# Designing an antibody against an octopus death domain protein

The target is a death domain-containing protein from octopus, and the sequence shown may be just one domain of it. The binding site is a highly charged patch of helices and loops. The binder is an antibody Fv with a heavy and a light chain.

Target sequence: MAQVECSKLNEELLEKVSKKIGNRWQQIGRELELKQAQLEVFKKDFPNDHIKHAHLMLLKWFTTCDPAKRTLKTLRDALEDAECTEAVACLPSEAK

Starting binder: VH: QVQLKESGPGLVAPSQSLSITCTVSGFPFTLARMNWVRQPPGKGLEWLGMIRGSGETGYNSALKSRLSISKDNSKSQVFLKMNSLHTDDTARYYCARVLARAIQYWGQGTTLTVSS VL: DIQMTQSPASLSASVGETVTITCRASGNVDGDVAWYQQKQGKSPQLLVYYDDKLADGVPSRFSGSGSGTQYSLKINSLQPEDFGSYYCQHISRYSATFGGGTKLEIK

Predicted starting complex, target first:
Amino acid sequence: MAQVECSKLNEELLEKVSKKIGNRWQQIGRELELKQAQLEVFKKDFPNDHIKHAHLMLLKWFTTCDPAKRTLKTLRDALEDAECTEAVACLPSEAK
Amino acid sequence: QVQLKESGPGLVAPSQSLSITCTVSGFPFTLARMNWVRQPPGKGLEWLGMIRGSGETGYNSALKSRLSISKDNSKSQVFLKMNSLHTDDTARYYCARVLARAIQYWGQGTTLTVSS
Amino acid sequence: DIQMTQSPASLSASVGETVTITCRASGNVDGDVAWYQQKQGKSPQLLVYYDDKLADGVPSRFSGSGSGTQYSLKINSLQPEDFGSYYCQHISRYSATFGGGTKLEIK
């Protein structure tokens, strides 16, 4: 069903991606148009936990972004601009 | 070590076309976001356009009808083509690597002179 | 395209002085402003990105600030090596625009 394909961008994928972006999580958050102040809150709350930082950052983007931009393309573009090869490799293909 | 090297024709007549190649090394190129920037003698910097890792391009709207940017991932090369050259296109042309929404690395640039 | 209006176009100052260069954007550019230094005969070099984040190796006497449409680069306690040209830039996912530049000269 087409609705199953629209749900490919989901919290489970974001958790998988978060494990692959390491210390680049702040850069990716800025590419997803989150403000630096928002990112500093995550950093303060969970010192030295980059996977948790990345996960919280991706969830913040997913829940607060413009619905028109809540797409695999938006996520892929941000990961590519940050040159996160391993994270890009986690994303499902948009070809179907 | 990141290296960006521009190579172009040096001198071109008006109304002809420009083709400049940027050869890169020292980083994974396939996902890199690359820009072209020019600087006329004694003048400021002017952004020409960019190509993203995906191959998507963006151009300076004033020059868009004359510009084409492409790349070859297998050769780690970015190409700038510009048609219908004027003497005002005389400038130093830079290849540049964007990371974190800033140009982190600049090539040395190559000079183009457009003269009749 | 976003326009970046940079001022002043030229500025004379003495070593030890503090100077501020400003840049006004034609629309909201939060998170997308960078500043570059260019010495005569050289390629530009990054000073500040993401509006206010100092690039690695840049002395702490440089600072960026601003939000919305108004941005500044401040240089405290000028050193002889700080003279040259400065450019602001808006850079987004698909486009970029430089300000017109500021030539900083020794008084």

Every structure and outcome here is a computed prediction, untested by experiment. Binder residues are marked heavy or light and numbered sequentially along each chain, rather than by an antibody scheme; all other residues are the target's. Each mutant is built from, and compared with, the best design so far, called the incumbent.

## 1. Heavy 56 and 101

Q: This mutant has E to D at heavy position 56 and R to I at heavy position 101. Heavy E56 forms a salt bridge with K73 and lies near the like-charged D77, while heavy R101 packs against E31 and pairs with its charge. Does the mutant gain or lose affinity?

A: It is predicted to lose a great deal. No reliable pose emerges. Aspartate may fall short of K73, and isoleucine cannot pair with E31, but the two effects cannot be separated.

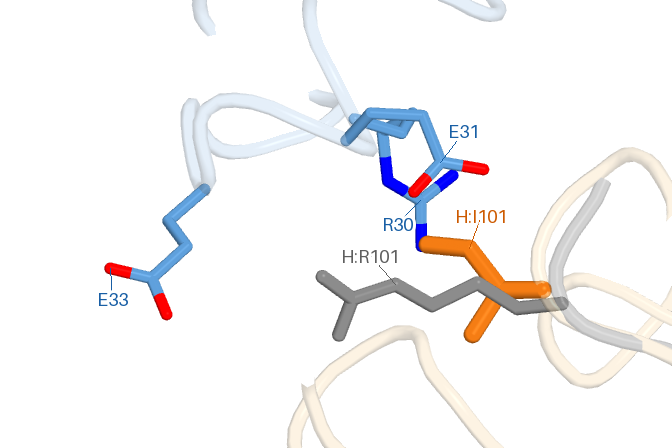
R to I at heavy position 101 near R30, E31 and E33, with the old side chain gray, the new one orange and target residues blue. Only one of the repeated predictions is pictured each time, with dashes for its possible hydrogen bonds; only those that persist from model to model count as bonds in the text.

## 2. Heavy 101 and light 94

Q: How would you rate R to N at heavy position 101 with Y to E at light position 94? Heavy R101 bridges to E31, and light Y94 only grazes K73 and D77.

A: Most likely very harmful to predicted binding. The model cannot place this mutant confidently. Losing a positive charge and adding a negative one may both suit this largely acidic site poorly.

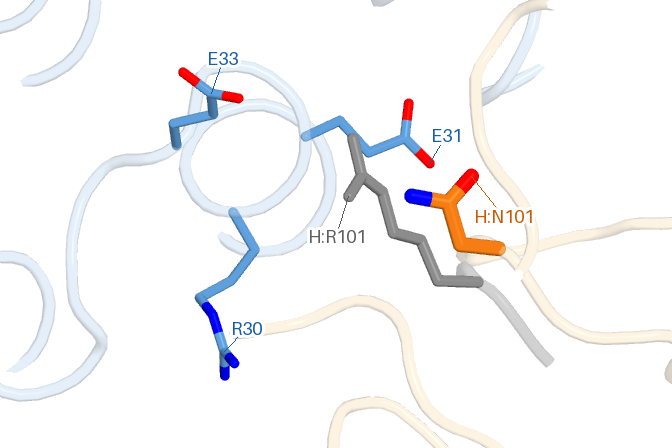
R to N at heavy position 101, with R30, E31 and E33.

## 3. Light 51

Q: Light D51, in CDR-L2, has no lasting contact with the target. Does D to A at light position 51 make the binder stick better?

A: Yes, predicted binding improves, and this becomes the incumbent. The alanine makes no steady contact either, but R30 gains a backbone hydrogen bond with light D30 and a salt bridge with light D32. Heavy R52 loses its bridge to D77, and light R93 loses its bonds to D81 and the E31 backbone. Shedding a negative charge may help, though this mixed exchange does not settle the cause.

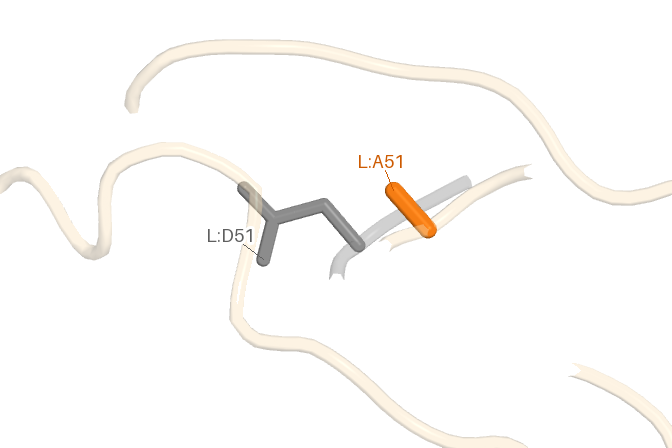
D to A at light position 51, with no target residue close enough to draw.

## 4. Light 94

Q: In the incumbent, light Y94 of CDR-L3 makes no consistent target contact. Is affinity gained or lost with Y to N at light position 94?

A: The model predicts a gain, and the mutation is kept. The asparagine also stays off the target, while light D30 acquires a salt bridge with R30. The benefit is presumably indirect.

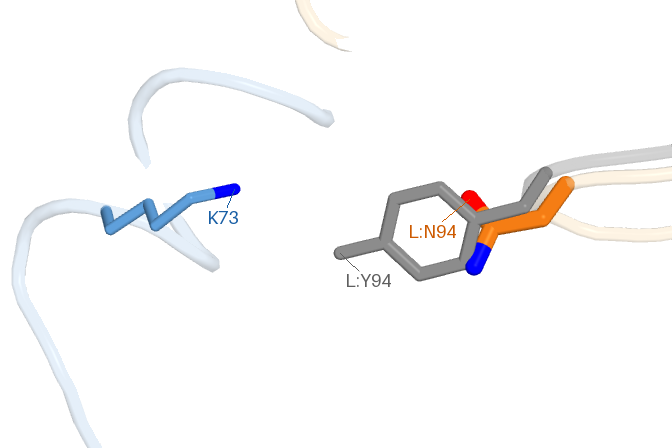
Y to N at light position 94, with K73.

## 5. Heavy 53 and light 30

Q: Heavy G53 just brushes E80, and light D30 holds R30 through a salt bridge and a backbone hydrogen bond. How do G to Y at heavy position 53 and D to Y at light position 30 rate together?

A: They are expected to be very harmful, and no dependable pose is found. A ring may not fit where glycine sat, and tyrosine cannot supply the charge that paired with R30. Either could be responsible.

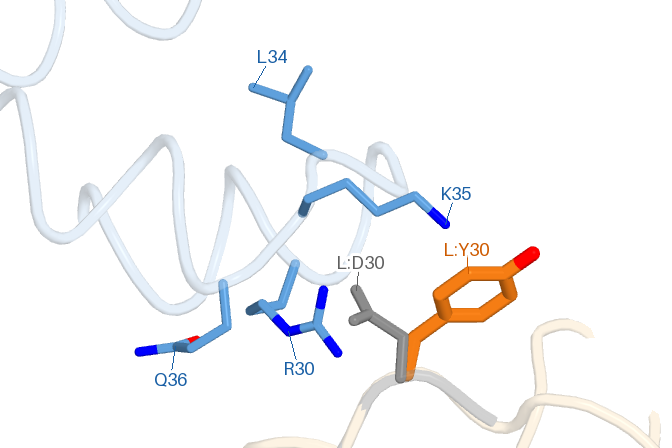
D to Y at light position 30, laid onto the earlier design's pose, with R30, L34, K35 and Q36.

## 6. Heavy 101

Q: Heavy R101, in CDR-H3, now engages E31 through packing, a salt bridge and a hydrogen bond to its backbone. Does R to Y at heavy position 101 help the binder hold on?

A: No, predicted binding is far worse, and the pose becomes uncertain. This lone mutation shows that the arginine matters, probably because a neutral ring cannot replace its charge and multiple hydrogen-bond donors.

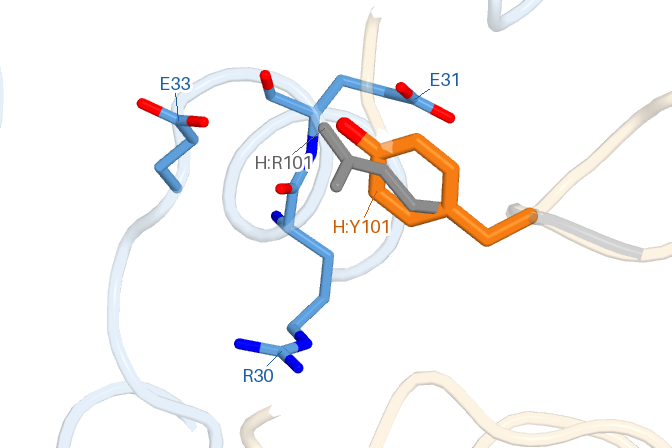
R to Y at heavy position 101, laid onto the earlier design's pose, with R30, E31 and E33.

## 7. Light 32 and 33

Q: In CDR-L1, light D32 forms a salt bridge with R30, and light V33 has no steady target contact. What happens to affinity with D to L at light position 32 and V to L at light position 33?

A: Predicted affinity rises, and both mutations join the incumbent. Light L32 packs against R30, while light L33 stays off the target. Heavy R101 adds a hydrogen bond to the R30 backbone, and light D30 now packs against K35 and bonds to the Q36 backbone. With light D30 already pairing with its charge, R30 may be better served by a nonpolar neighbor, though the credit belongs to the pair.

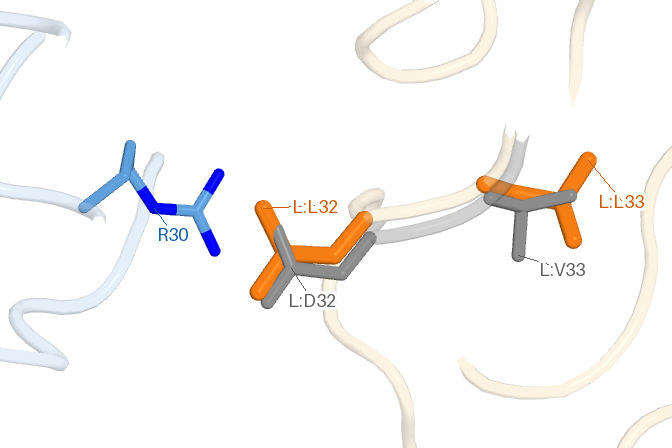
D to L at light position 32 and V to L at light position 33, with R30.

## 8. Heavy 97 and light 30

Q: Heavy R97 bridges to E83, and light D30 contacts R30, K35 and Q36. How would you judge R to W at heavy position 97 with D to Y at light position 30?

A: Very harmful, the model suggests. It finds no convincing placement. Two charged partners give way to bulky neutral rings, which plausibly loosens both chains' hold.

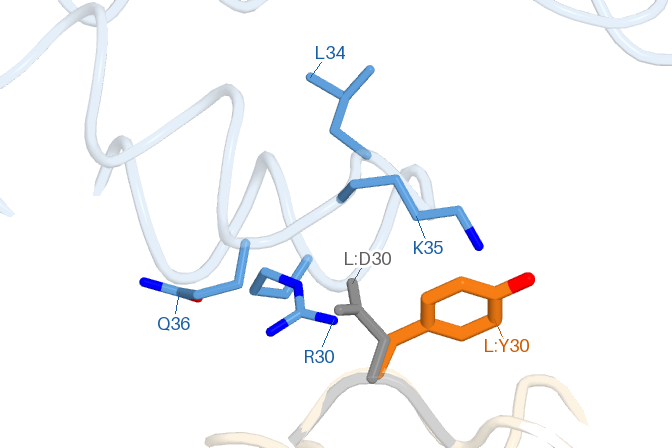
D to Y at light position 30, laid onto the earlier design's pose, with R30, L34, K35 and Q36.

## 9. Heavy 101

Q: Heavy R101 now bonds to the backbones of both R30 and E31, besides packing and pairing with E31. Does R to Y at heavy position 101 improve binding in this newer incumbent?

A: No, computed binding is again much worse. This time the tyrosine packs against E31 and hydrogen-bonds to it, but the salt bridge and backbone bonds vanish, and heavy R52 stops packing against D77. A neutral hydrogen bond seems a poor substitute.

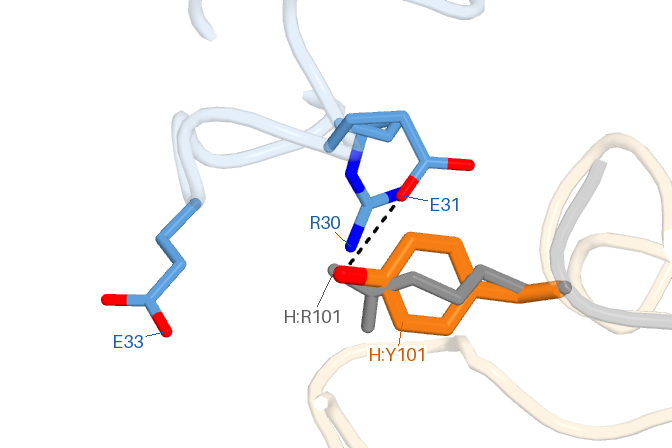
R to Y at heavy position 101, with R30, E31 and E33.

## 10. Heavy 33 and light 32

Q: Heavy R33 lies at the edge of contact with D81, and light L32 rests against R30. Does the binder gain or lose affinity with R to K at heavy position 33 and L to D at light position 32?

A: A large loss is predicted. The lysine still only skims D81, and the aspartate restores a salt bridge to R30. That fits a preference for packing at light position 32, although the lysine may share the blame.

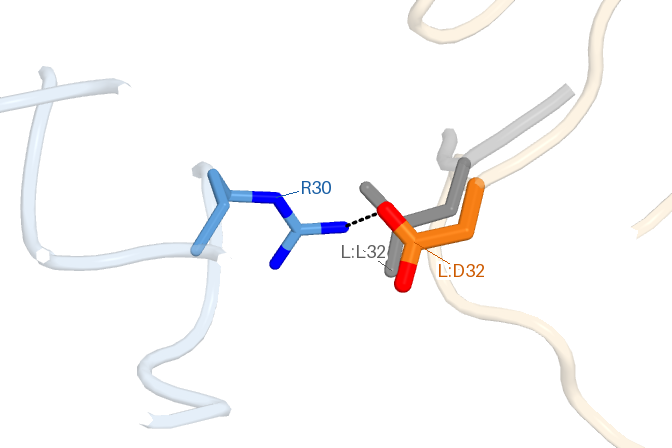
L to D at light position 32, with R30.

## 11. Heavy 97 and light 30

Q: Heavy R97 pairs with E83, while light D30 ties together R30, K35 and Q36. How do you rate R to N at heavy position 97 with D to F at light position 30?

A: Most likely very damaging to modelled binding. The pose shifts, the asparagine finds no steady partner, and the phenylalanine lands on E33. Heavy P28, L31 and L99 lose packing against E83, E80 and A82, respectively. The two charged residues may together hold the binder in register.

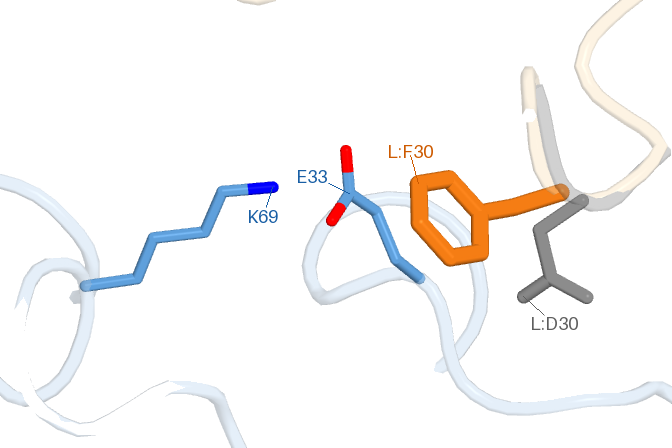
D to F at light position 30, with the old binder laid onto the new pose, beside E33 and K69.

## 12. Heavy 99 and light 32

Q: Heavy L99 packs against A82 and E83, and light L32 against R30. Do L to V at heavy position 99 and L to N at light position 32 tighten binding?

A: No, predicted binding is worse. The shorter valine only grazes Q27 and E83. The asparagine hydrogen-bonds to R30, but light D30 loses its salt bridge there. Reduced packing at either position could explain the drop.

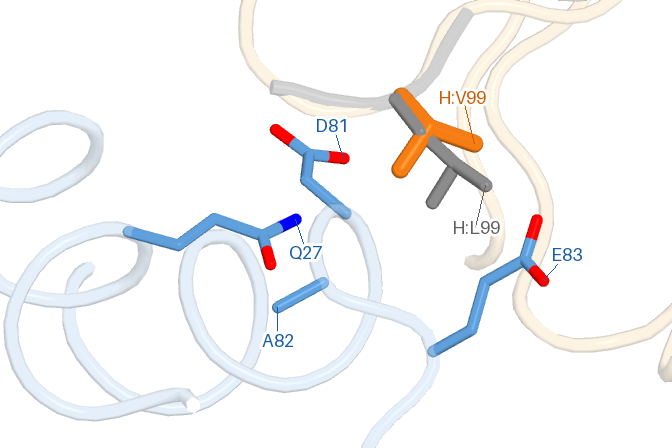
L to V at heavy position 99, with Q27, D81, A82 and E83.

## 13. Heavy 32

Q: Heavy A32, in CDR-H1, makes only glancing contact with E83. Does A to V at heavy position 32 raise or lower affinity?

A: It lowers predicted affinity sharply. The valine still scarcely meets E83, and heavy P28 loses its packing there, although heavy R33 gains a bridge to D81. Purely nonpolar bulk may sit badly beside the carboxylate, but the contacts hardly explain so large a drop.

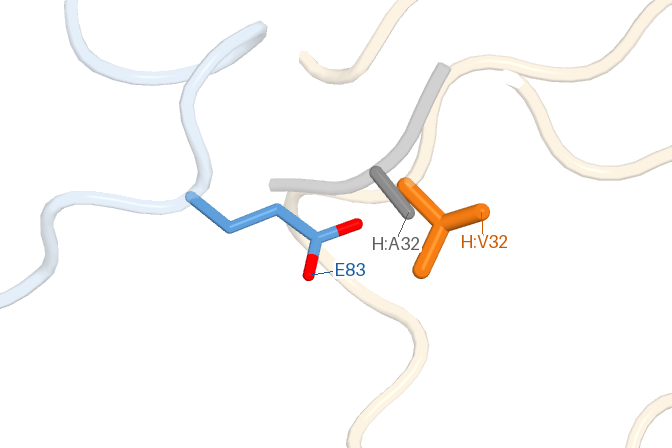
A to V at heavy position 32, with E83.

## 14. Heavy 32

Q: Starting again from the alanine that grazes E83, how would you rate A to T at heavy position 32?

A: Most likely neutral for predicted binding, so the incumbent stands. Threonine packs against E83 and hydrogen-bonds to it. It is close to valine in size, so its hydroxyl may offset the cost of the added bulk.

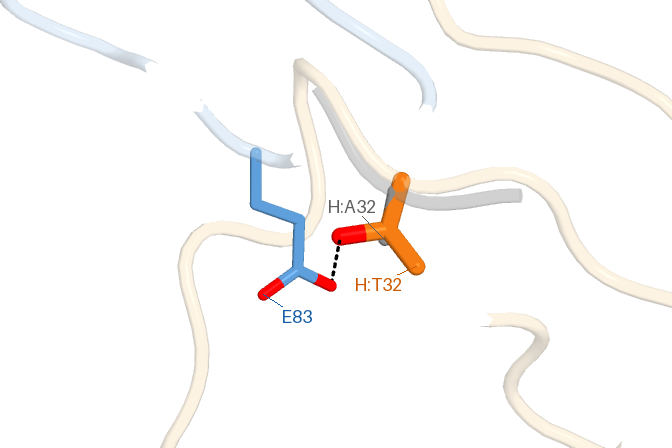
A to T at heavy position 32, with E83.

## 15. Heavy 33 and 99

Q: Heavy R33 brushes D81, and heavy L99 lies against A82 and E83. Does the binder stick better with R to S at heavy position 33 and L to Y at heavy position 99?

A: No, it is expected to bind far worse. The serine has no steady contact. The tyrosine keeps leucine's partners and adds packing and a hydrogen bond with Q27, but heavy P28, R52 and A100 lose packing against E83, D77 and Q27, respectively. The ring may displace its neighbors, or the missing positive charge may matter.

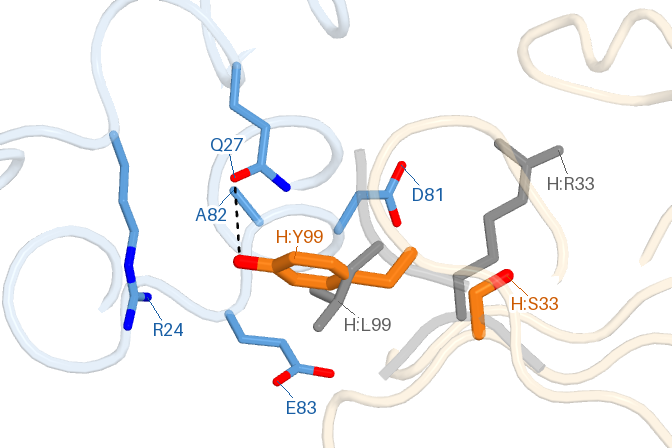
L to Y at heavy position 99 and R to S at heavy position 33, with R24, Q27, D81, A82 and E83.

## 16. Light 93

Q: Light R93, in CDR-L3, bridges to D77 but sits near the like-charged K73. Is affinity gained or lost with R to L at light position 93?

A: Much is lost, according to the prediction. Leucine makes only a fleeting contact with E33, and heavy P28 no longer packs against E83. Attraction to D77 apparently outweighs any repulsion from K73.

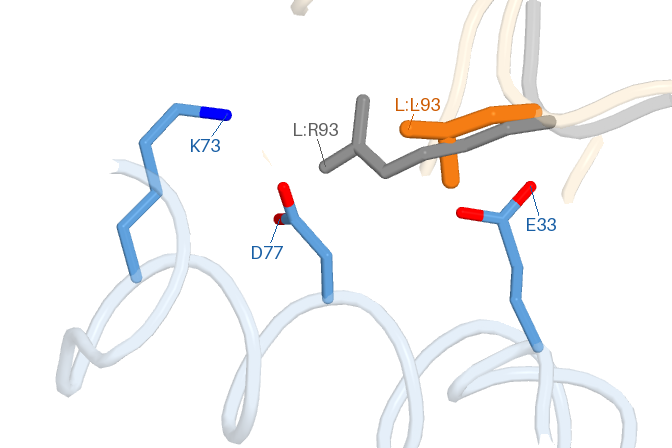
R to L at light position 93, with E33, K73 and D77.

## 17. Light 50

Q: Light Y50, in CDR-L2, packs against R30. How does Y to F at light position 50 rate?

A: Probably neutral: modelled binding stays about level, and the mutation is not kept. Phenylalanine packs against both R30 and Q27, suggesting that the hydroxyl contributes little.

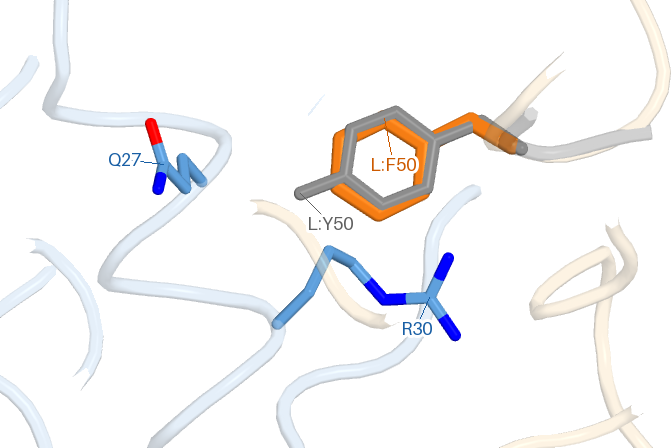
Y to F at light position 50, with Q27 and R30.

## The resulting design

The best design is the mutant from trial 7, with a confidently modelled interface and far better predicted binding than the start. Its mutations are all in the light chain: D to L at position 32, V to L at position 33, D to A at position 51 and Y to N at position 94.

Final binder: VH: QVQLKESGPGLVAPSQSLSITCTVSGFPFTLARMNWVRQPPGKGLEWLGMIRGSGETGYNSALKSRLSISKDNSKSQVFLKMNSLHTDDTARYYCARVLARAIQYWGQGTTLTVSS VL: DIQMTQSPASLSASVGETVTITCRASGNVDGLLAWYQQKQGKSPQLLVYYADKLADGVPSRFSGSGSGTQYSLKINSLQPEDFGSYYCQHISRNSATFGGGTKLEIK

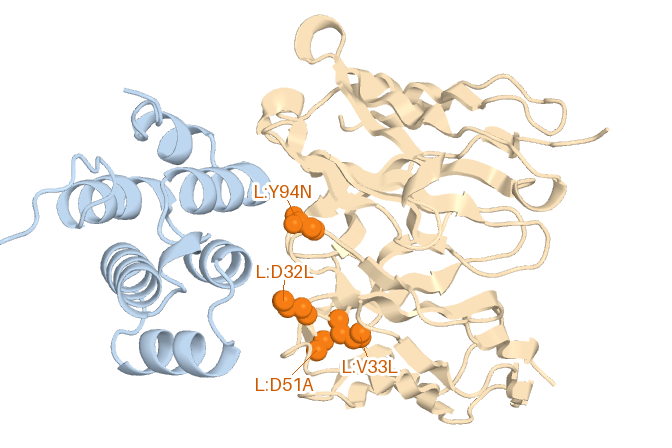
The whole final complex, with the target pale blue, the binder pale orange and side chains that differ from the start as orange spheres.

## What this target wants

The predictions favor arginines facing the target's acidic residues. The clearest cases are heavy R101 at E31 and light R93 at D77, each tested alone. Heavy R97 at E83 and light D30 at R30 also look important, though they changed only in pairs. Heavy R52 at D81 and heavy E56 at K73 complete the charge pairing.

Around these, the models favor nonpolar packing: light L32 and an aromatic ring at light position 50 against R30, and heavy L99 against A82 and E83, with support from heavy P28, L31 and A100. Just off the interface, they prefer light A51 to aspartate and light N94 to tyrosine.

The predictions argue against replacing the charged anchors with neutral side chains, returning to aspartate at light position 32 (seen only in a paired change), or putting valine at heavy position 32, where alanine or threonine serves. An added salt bridge or hydrogen bond does not by itself mean better predicted binding.